# A minibinder for a bacterial NAD(P)H-dependent oxidoreductase

The target, a bacterial NAD(P)H-dependent oxidoreductase: MKVLVLVGSMRTGSLNRQLAAIAAGMAERAGATVVRADPRAIALPLYDGDVEAAGGLPPAALALAAQIEACDGLLIASPEYNYSVPGVLKNAIDWVSRAKPSPLRGKRALLLSASPSLVGGNRGLWALRMPLEALGVHVFPDMFSLASAHAVLADGALADAALATRLEELIGRWIGEGRRLTTSA

The starting binder, 64 residues long: MKSPGKITEEDLKGLSPEERRQAIRDHDEDANIEAMLKAPPNSPLFKLAYRKFRALAAARKAAR

The two are predicted to dock like this:
């Protein structure tokens, strides 16, 4: 299974960048081929239908769409901004959805969030499911919300063994399900 | 940032004929995506890499 790791934040040192790096390593150990998108892969101009009509998709949107199309699954680590999807991530989805053929339809996704809050970004992940599922993405039912993430993310690792085990088992189940689906075809 | 290297016989060792074709196709897709990422926007190099990627992606879909 080939997996694209996407971060829903561009800022340096974000908790979701750290979570994404940990999860990418776990996915590799579970036998996935992992591609790590540059955090600035979602740095796209604001979606505008007049821009699309005049010149099609911007080159950065075509490159992101190609990265998604070349993978079987999406491992997304996203913050929650204002109870919802970060604007930059939603904007990237809006552009990618315009690509033909659809790079998103039929892809499998696993959603992760890290936050200093007690809910760990969970509400943002629920909000993210809707556009992805509407675009034909198979979002894994289980998600991972890392609460108090500033206290447990250190030196490129989850400092809590129980949390690390839960995340690794979740990723393993997601990767394992994807292999069965691709091999049964 | 590391670029995809040329695929080698060691990379293909132990693969069936179909597995070898798939591995080569996946590598070639990645090489063209990397070329798109490095090329100036809207340049001839970007457009060529994108066209090559489209052809490989279509071939992969037709093989399923």
């Amino acid at each position: 299974m080939k997996v694209l790791v996407l971060v829903g934040s561009m800022r340096t040192g974000s908790l979701n960048r750290q979570l994404a790096a940990i999860a990418a390593g776990m996915a590799e150990r579970a036998g996935a081929t992992v591609v790590r998108a540059d955090p600035r892969a979602i740095a796209l101009p604001l979606y505008d239908g007049d821009v699309e009509a005049a010149g099609g998709l911007p080159p950065a949107a075509l490159a992101l769409a190609a990265q998604i199309e070349a993978c079987d699954g999406l491992l997304i680590a996203s913050p929650e901004y204002n109870y919802s999807v970060p604007g930059v991530l939603k904007n990237a989805i809006d552009w990618v959805s315009r690509a033909k053929p659809s790079p998103l339809r039929g892809k499998r996704a696993l959603l992760l969030s890290a936050s200093p809050s007690l809910v760990g970004g969970n509400r943002g992940l629920w909000a993210l499911r809707m556009p992805l599922e509407a675009l034909g993405v198979h979002v894994f039912p289980d998600m991972f919300s890392l609460a108090s993430a500033h206290a447990v993310l250190a030196d490129g690792a989850l400092a809590d063994a129980a949390l690390a085990t839960r995340l690794e088992e979740l990723i393993g189940r997601w990767i394992g399900e994807g292999r069965r689906l691709t091999t049964s075809a | 940032m590391k670029s995809p290297g040329k695929i080698t016989e060691e990379d293909l060792k132990g693969l069936s004929p179909e597995e070898r074709r798939q591995a080569i196709r996946d590598h070639d897709e990645d090489a063209n995506i990397e070329a798109m990422l490095k090329a100036p926007p809207n340049s001839p190099l970007f457009k060529l890499a994108y066209r090559k990627f489209r052809a490989l992606a279509a071939a992969r879909k037709a093989a399923r």

The site centers on a target helix whose P59, L62, A63 and A66 form a nonpolar patch. From the binder's first helix, I33, M36 and L37 rest on this helix, while D30 forms a salt bridge with target K2. Binder loop residues P41 and N42 cover target P59. The binder's second helix supplies the aromatics F46, Y50 and F53, along with R54, which pairs with target E69.

Every structure and outcome here is a computed prediction, and none comes from measurement. Each round alters the baseline, meaning the best design so far, and every change is in the binder.

## The aromatic cluster and its surroundings

What does E29R+F53K do, given that binder E29 only grazes target A70 and binder F53 lies against target A66 and E69?

The variant is predicted to bind much more weakly, with no reliable bound arrangement, and is dropped. Lysine might seem a good partner for target E69, but it probably covers A66 less well than a ring does. The change at position 29 could also be responsible.

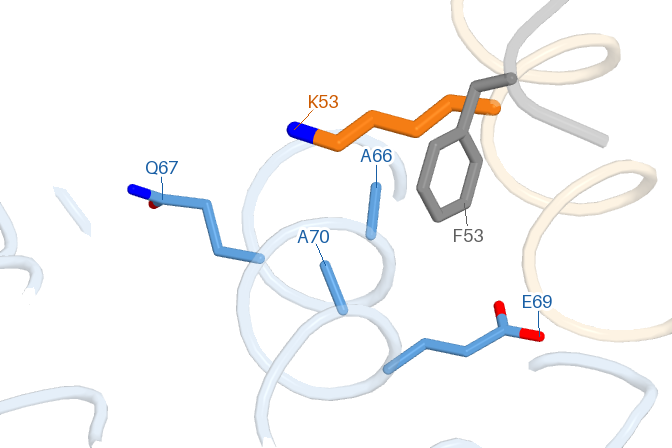
F53K laid onto the earlier design's pose, with the old side chain gray, the new one orange, and target A66, Q67, E69 and A70 blue. In every panel, a dashed line is a polar contact in that particular model; the text follows the consensus of the predictions, so the two can differ.

How does F53Y+R60K fare? It keeps a ring where binder F53 meets target A66 and E69, and a positive charge where binder R60 brushes target E69 and A70.

This pair is also predicted to bind far more weakly, so the baseline stands. Its placement is too uncertain to show contacts. Tyrosine's hydroxyl may be costly to bury, or lysine may lack arginine's reach.

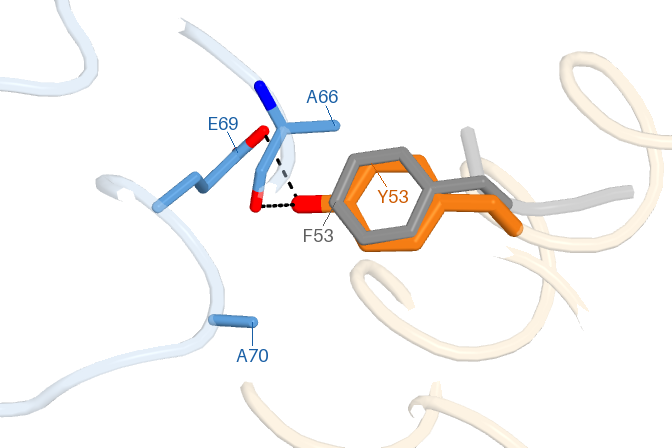
F53Y beside target A66, E69 and A70.

Binder I33 sits on target A66 and Q67, and binder F46 on target P59 and L62. What follows from I33V+F46Y?

Predicted binding is much weaker, no dependable complex emerges, and neither change is kept. Valine removes a methyl group from one contact, while tyrosine adds a polar group to another. Either could spoil a close fit.

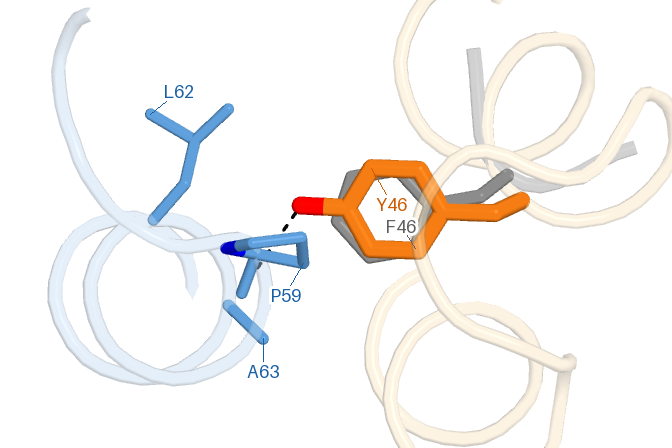
F46Y with target P59, L62 and A63.

What happens with R54I, when binder R54 forms a salt bridge with target E69 and leans on target P101?

The design is predicted to bind far more weakly and is set aside. It has no settled position on the target. Isoleucine offers neither a charge nor side-chain hydrogen bonds, so target E69 is plausibly left without a polar partner.

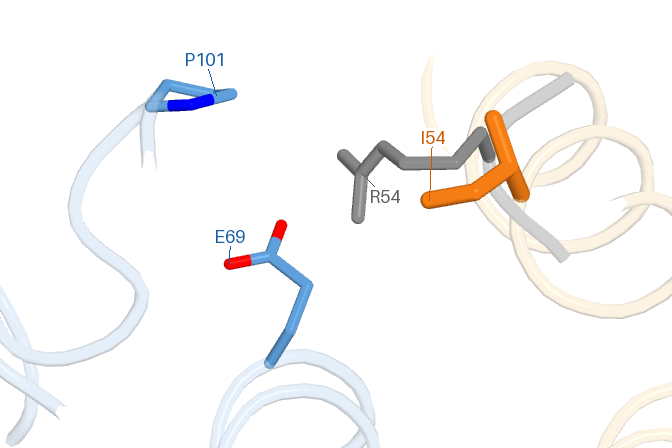
R54I near target E69 and P101.

Binder A59, on the second helix, makes no lasting contact with the target. Does A59E matter?

It does: the variant is predicted to bind more tightly and becomes the baseline. The glutamate makes no lasting contact either, so contacts do not explain the gain. An effect on helix stability or overall charge is possible.

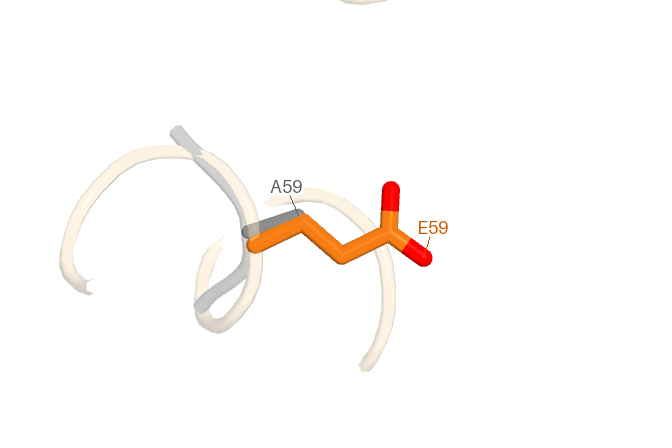
A59E, with no target residue near enough to draw.

What if F46Y+Y50F moves a hydroxyl between two binder rings, F46 on target P59 and L62, and Y50 on target L62?

The pair is predicted to bind much more weakly and is discarded, with no trustworthy pose to inspect. Both variants containing F46Y fare badly, which casts suspicion on a hydroxyl there, though neither tests it alone.

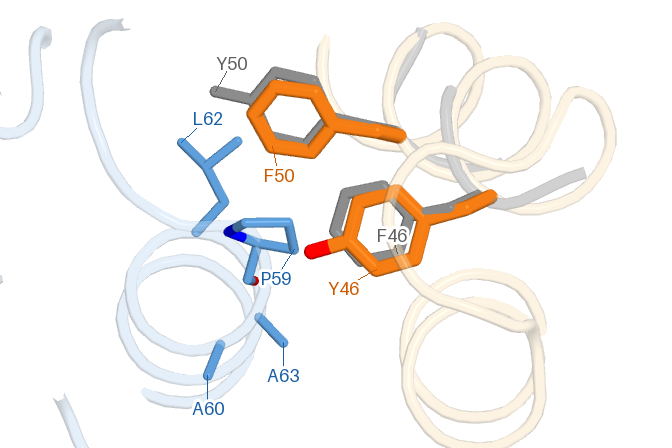
F46Y+Y50F laid onto the earlier design's pose, with target P59, A60, L62 and A63.

## The first helix and the N-terminal loop

Binder M36 spans target L62, A63 and A66. How does M36F affect binding?

The prediction is for far weaker binding, with no clear docking arrangement, and methionine stays. Both side chains are hydrophobic, so shape is the likelier issue: a flexible chain can follow a surface that a rigid ring cannot.

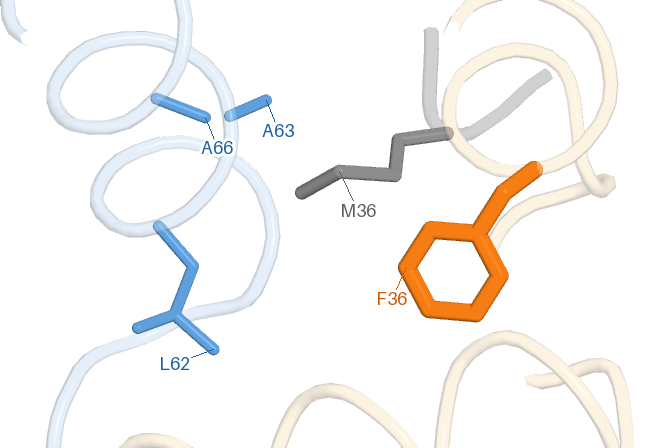
M36F laid onto the earlier design's pose, beside target L62, A63 and A66.

In the current baseline, binder L37 only skims target A63 and Q67. What does L37Y bring?

Predicted binding is about the same, and the baseline keeps leucine. The tyrosine lies against target A41, A63 and Q67 and hydrogen-bonds to Q67. These added contacts may only repay the cost of displacing water from polar groups.

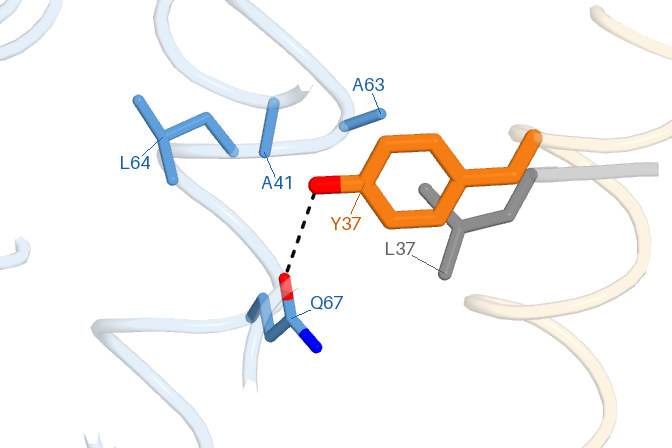
L37Y among target A41, A63, L64 and Q67.

What comes of I33L, which keeps the size of the binder side chain resting on target A66 and Q67 but moves its branch?

The variant is predicted to bind more weakly and is not kept. Leucine holds target A66 but loses Q67. Elsewhere, binder L37 gains contact with target Q67, binder F53 with target A70, and binder R54 with the backbone of target K100. These gains apparently do not replace isoleucine's fit.

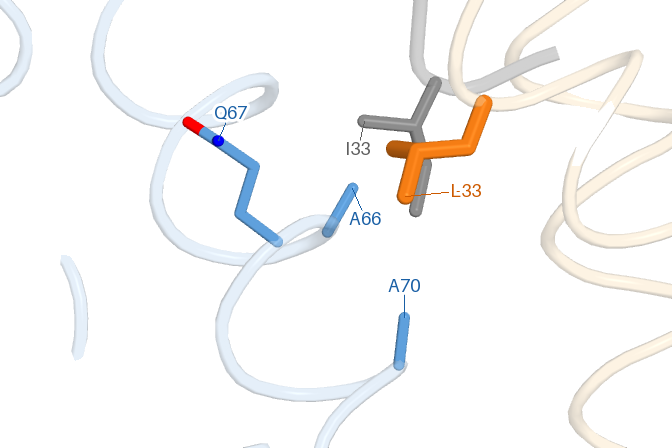
I33L with target A66, Q67 and A70.

Binder P4 lies in the N-terminal loop and has no persistent target contact. What is the effect of P4V?

Predicted binding is essentially unchanged, so proline remains. Valine does not engage the target either, which suggests that this position has little to do with recognition.

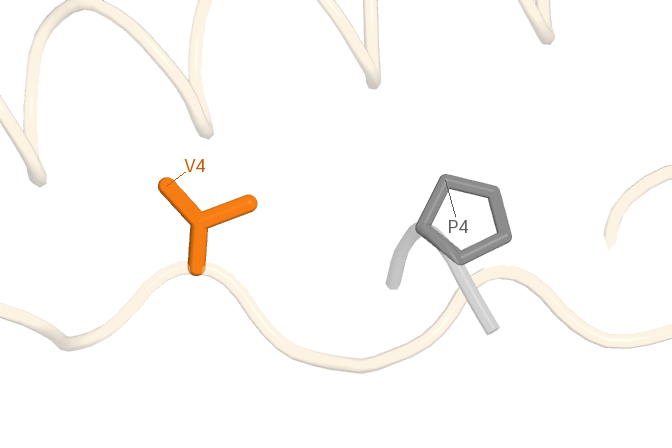
P4V with the old binder laid onto the new pose and no target residue close enough to show.

## The patch and its polar rim

Binder E29 grazes target A70, and binder K61 has no stable partner on the target. What does E29M+K61R do?

The pair is predicted to bind more tightly and becomes the baseline. Binder M29 settles on target A70, while binder R61 forms a salt bridge with target E69 and rests on target P101. Binder R54 gives up target E69 for a hydrogen bond to the backbone of target K100, and binder R60 gains a salt bridge with target D72. Methionine plausibly suits alanine's methyl group, and arginine reaches farther than lysine, but the credit cannot be divided between them.

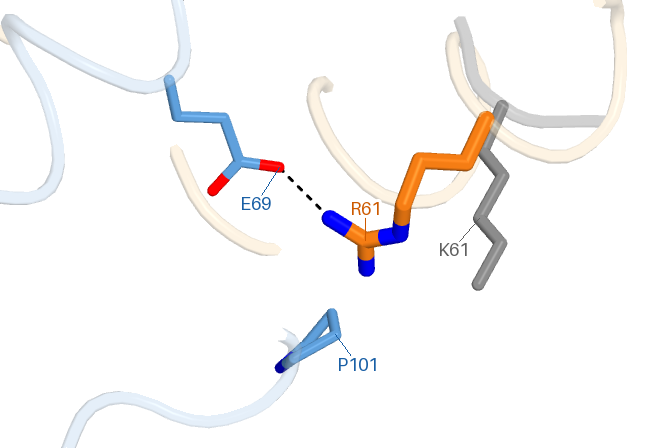
K61R beside target E69 and P101.

How does L37D fare, given that binder L37 touches target A63 and Q67 only lightly?

It is predicted to bind much more weakly, and leucine is retained. Aspartate makes no lasting target contact, and the bridge from binder R60 to target D72 disappears. Since tyrosine is tolerated here, the likely problem is a charge beside the nonpolar patch, or aspartate's poor fit in helices.

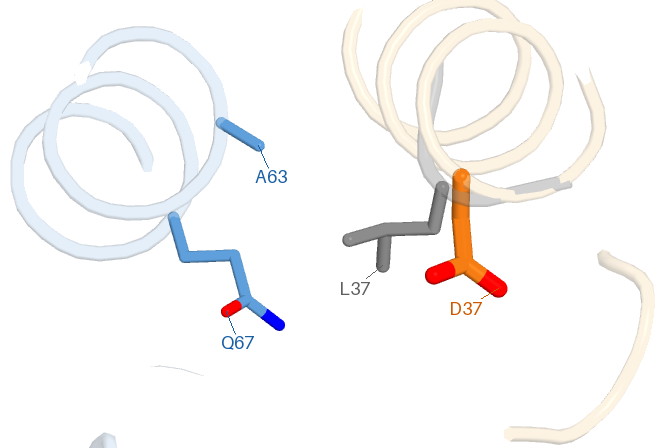
L37D near target A63 and Q67.

Binder P4 still lacks a regular target contact. Does P4V behave differently on the present baseline?

No, predicted binding again holds about level, and the change is not adopted. Valine remains without a target partner, consistent with a loop that contributes little to the interface.

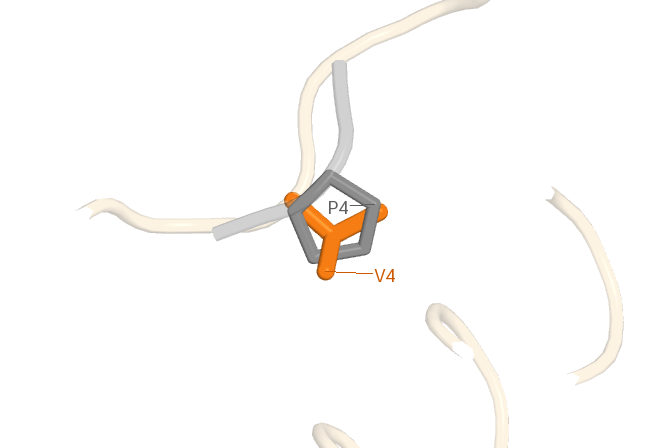
P4V, with no target residue within drawing range.

Binder M29 rests on target A70. What happens with M29K, another long, unbranched side chain?

The variant is predicted to bind far more weakly, so methionine stays. Lysine loses the contact with target A70. Binder R54 returns from target K100 to E69, and binder R60 loses both its bridge to target D72 and a hydrogen bond to the backbone of target E69. A charged tip probably suits alanine poorly and unsettles the nearby polar contacts. The earlier variant containing E29R fits this reading without proving it.

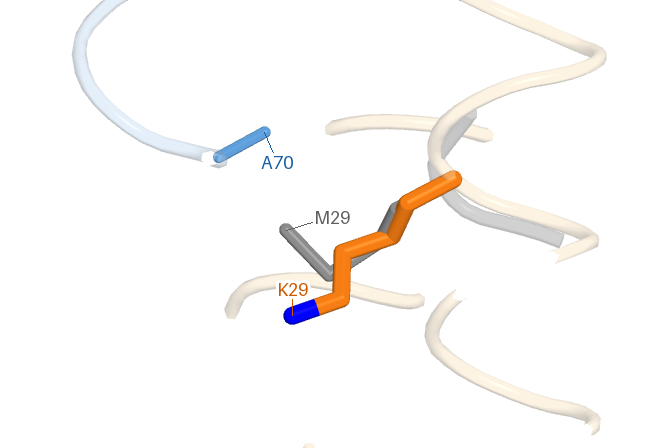
M29K next to target A70.

What does M36V do where binder M36 stretches across target L62, A63 and A66?

Modelled binding is much weaker, the binder cannot be placed with any certainty, and the change is rejected. Valine is probably too short to span the patch, and it is less favorable in a helix. Together with M36F, this points to a need for both length and flexibility.

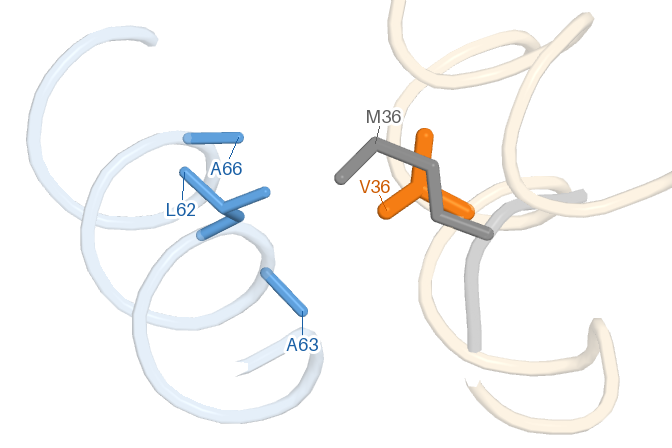
M36V laid onto the earlier design's pose, with target L62, A63 and A66.

Binder R54 now hydrogen-bonds to the backbone of target K100. What follows from R54Q?

The design is predicted to bind more tightly and becomes the baseline. Glutamine has no steady partner on the target, but binder R61 gains a hydrogen bond to the backbone of target S102. Removing a nearby positive charge may let R61 settle better. The contrast with R54I could reflect context as well as polarity, because that change removes the salt bridge to target E69 before binder R61 is there to supply it.

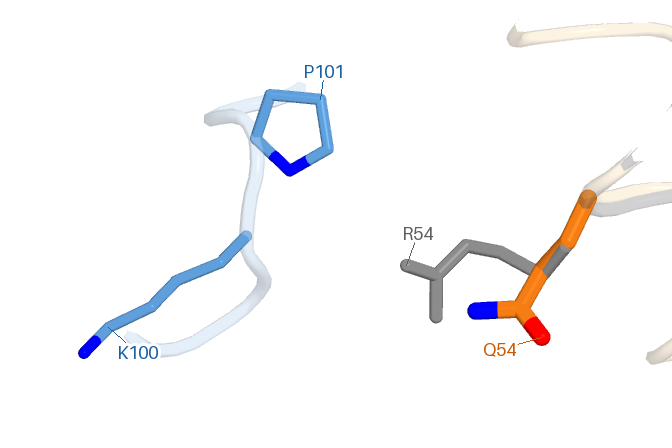
R54Q near target K100 and P101.

## The face of the target helix

Binder I33 lies on target A66 and Q67. How does the larger side chain of I33F fare?

It is predicted to bind far more weakly, and isoleucine is kept. The ring touches target A63 as well as A66 and Q67, and binder A57 meets target E69, but binder M36 loses target L62. The extra bulk may shift the helix and pull methionine from its place.

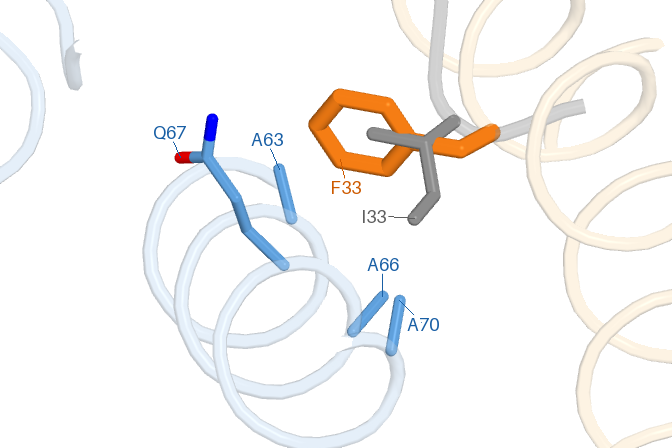
I33F among target A63, A66, Q67 and A70.

What is the effect of Y50R, where binder Y50 sits against target L62?

The variant is predicted to bind more weakly, leaving the baseline in place. Arginine still contacts target L62, and binder L37 closes on target A63, but binder R61 loses its hydrogen bond to target S102. A ring probably covers leucine better, and the added positive charge may disturb R61.

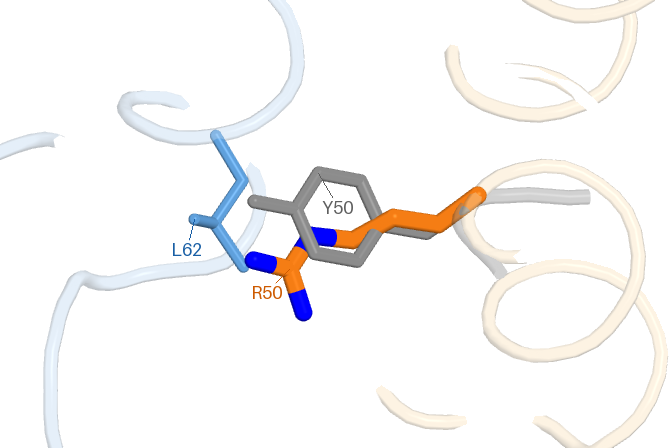
Y50R beside target L62.

## The whole interface

The best design overall carries E29M+R54Q+A59E+K61R. It is predicted to bind much more tightly than the starting binder, and its interface is modelled with confidence.

Its sequence is: MKSPGKITEEDLKGLSPEERRQAIRDHDMDANIEAMLKAPPNSPLFKLAYRKFQALAAERRAAR

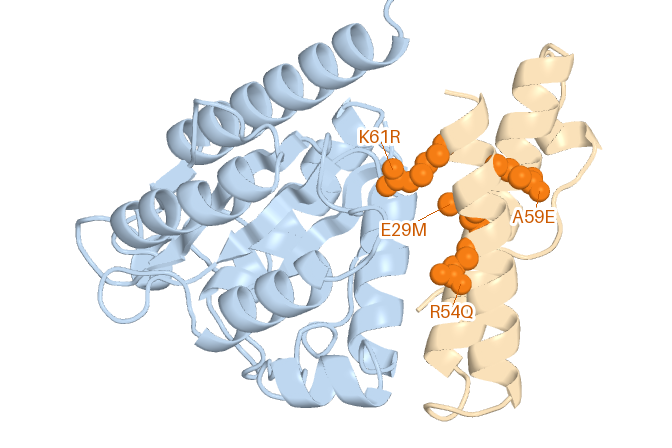
The final complex, with the target pale blue, the binder pale orange, and the side chains of E29M+R54Q+A59E+K61R as orange spheres.

The predictions favor a closely fitted hydrophobic face over the target helix. Binder position 36 calls for flexible methionine across target L62, A63 and A66, and position 33 for isoleucine on target A66 and Q67. At binder position 29, methionine on target A70 is preferred to lysine. The binder rings F46, Y50 and F53 complete the face, although the evidence for F46 and F53 comes only from paired changes. Binder D30, P41 and N42 keep their starting contacts but are untested.

At the rim, the predictions favor an arginine paired with target E69. Binder R61 fills that role while also reaching target P101 and S102, and once it is present, neutral glutamine is preferred to arginine at position 54. Glutamate at binder position 59 helps without a steady contact. Binder R60 and R64 end up near the like charge of target K107, so further positive charge there deserves caution.

The predictions argue against reshaping binder positions 33 and 36, and against lysine at 29, aspartate at 37 or arginine at 50. On this surface, they favor side chains that preserve their neighbors' fit over those that simply touch more of the target.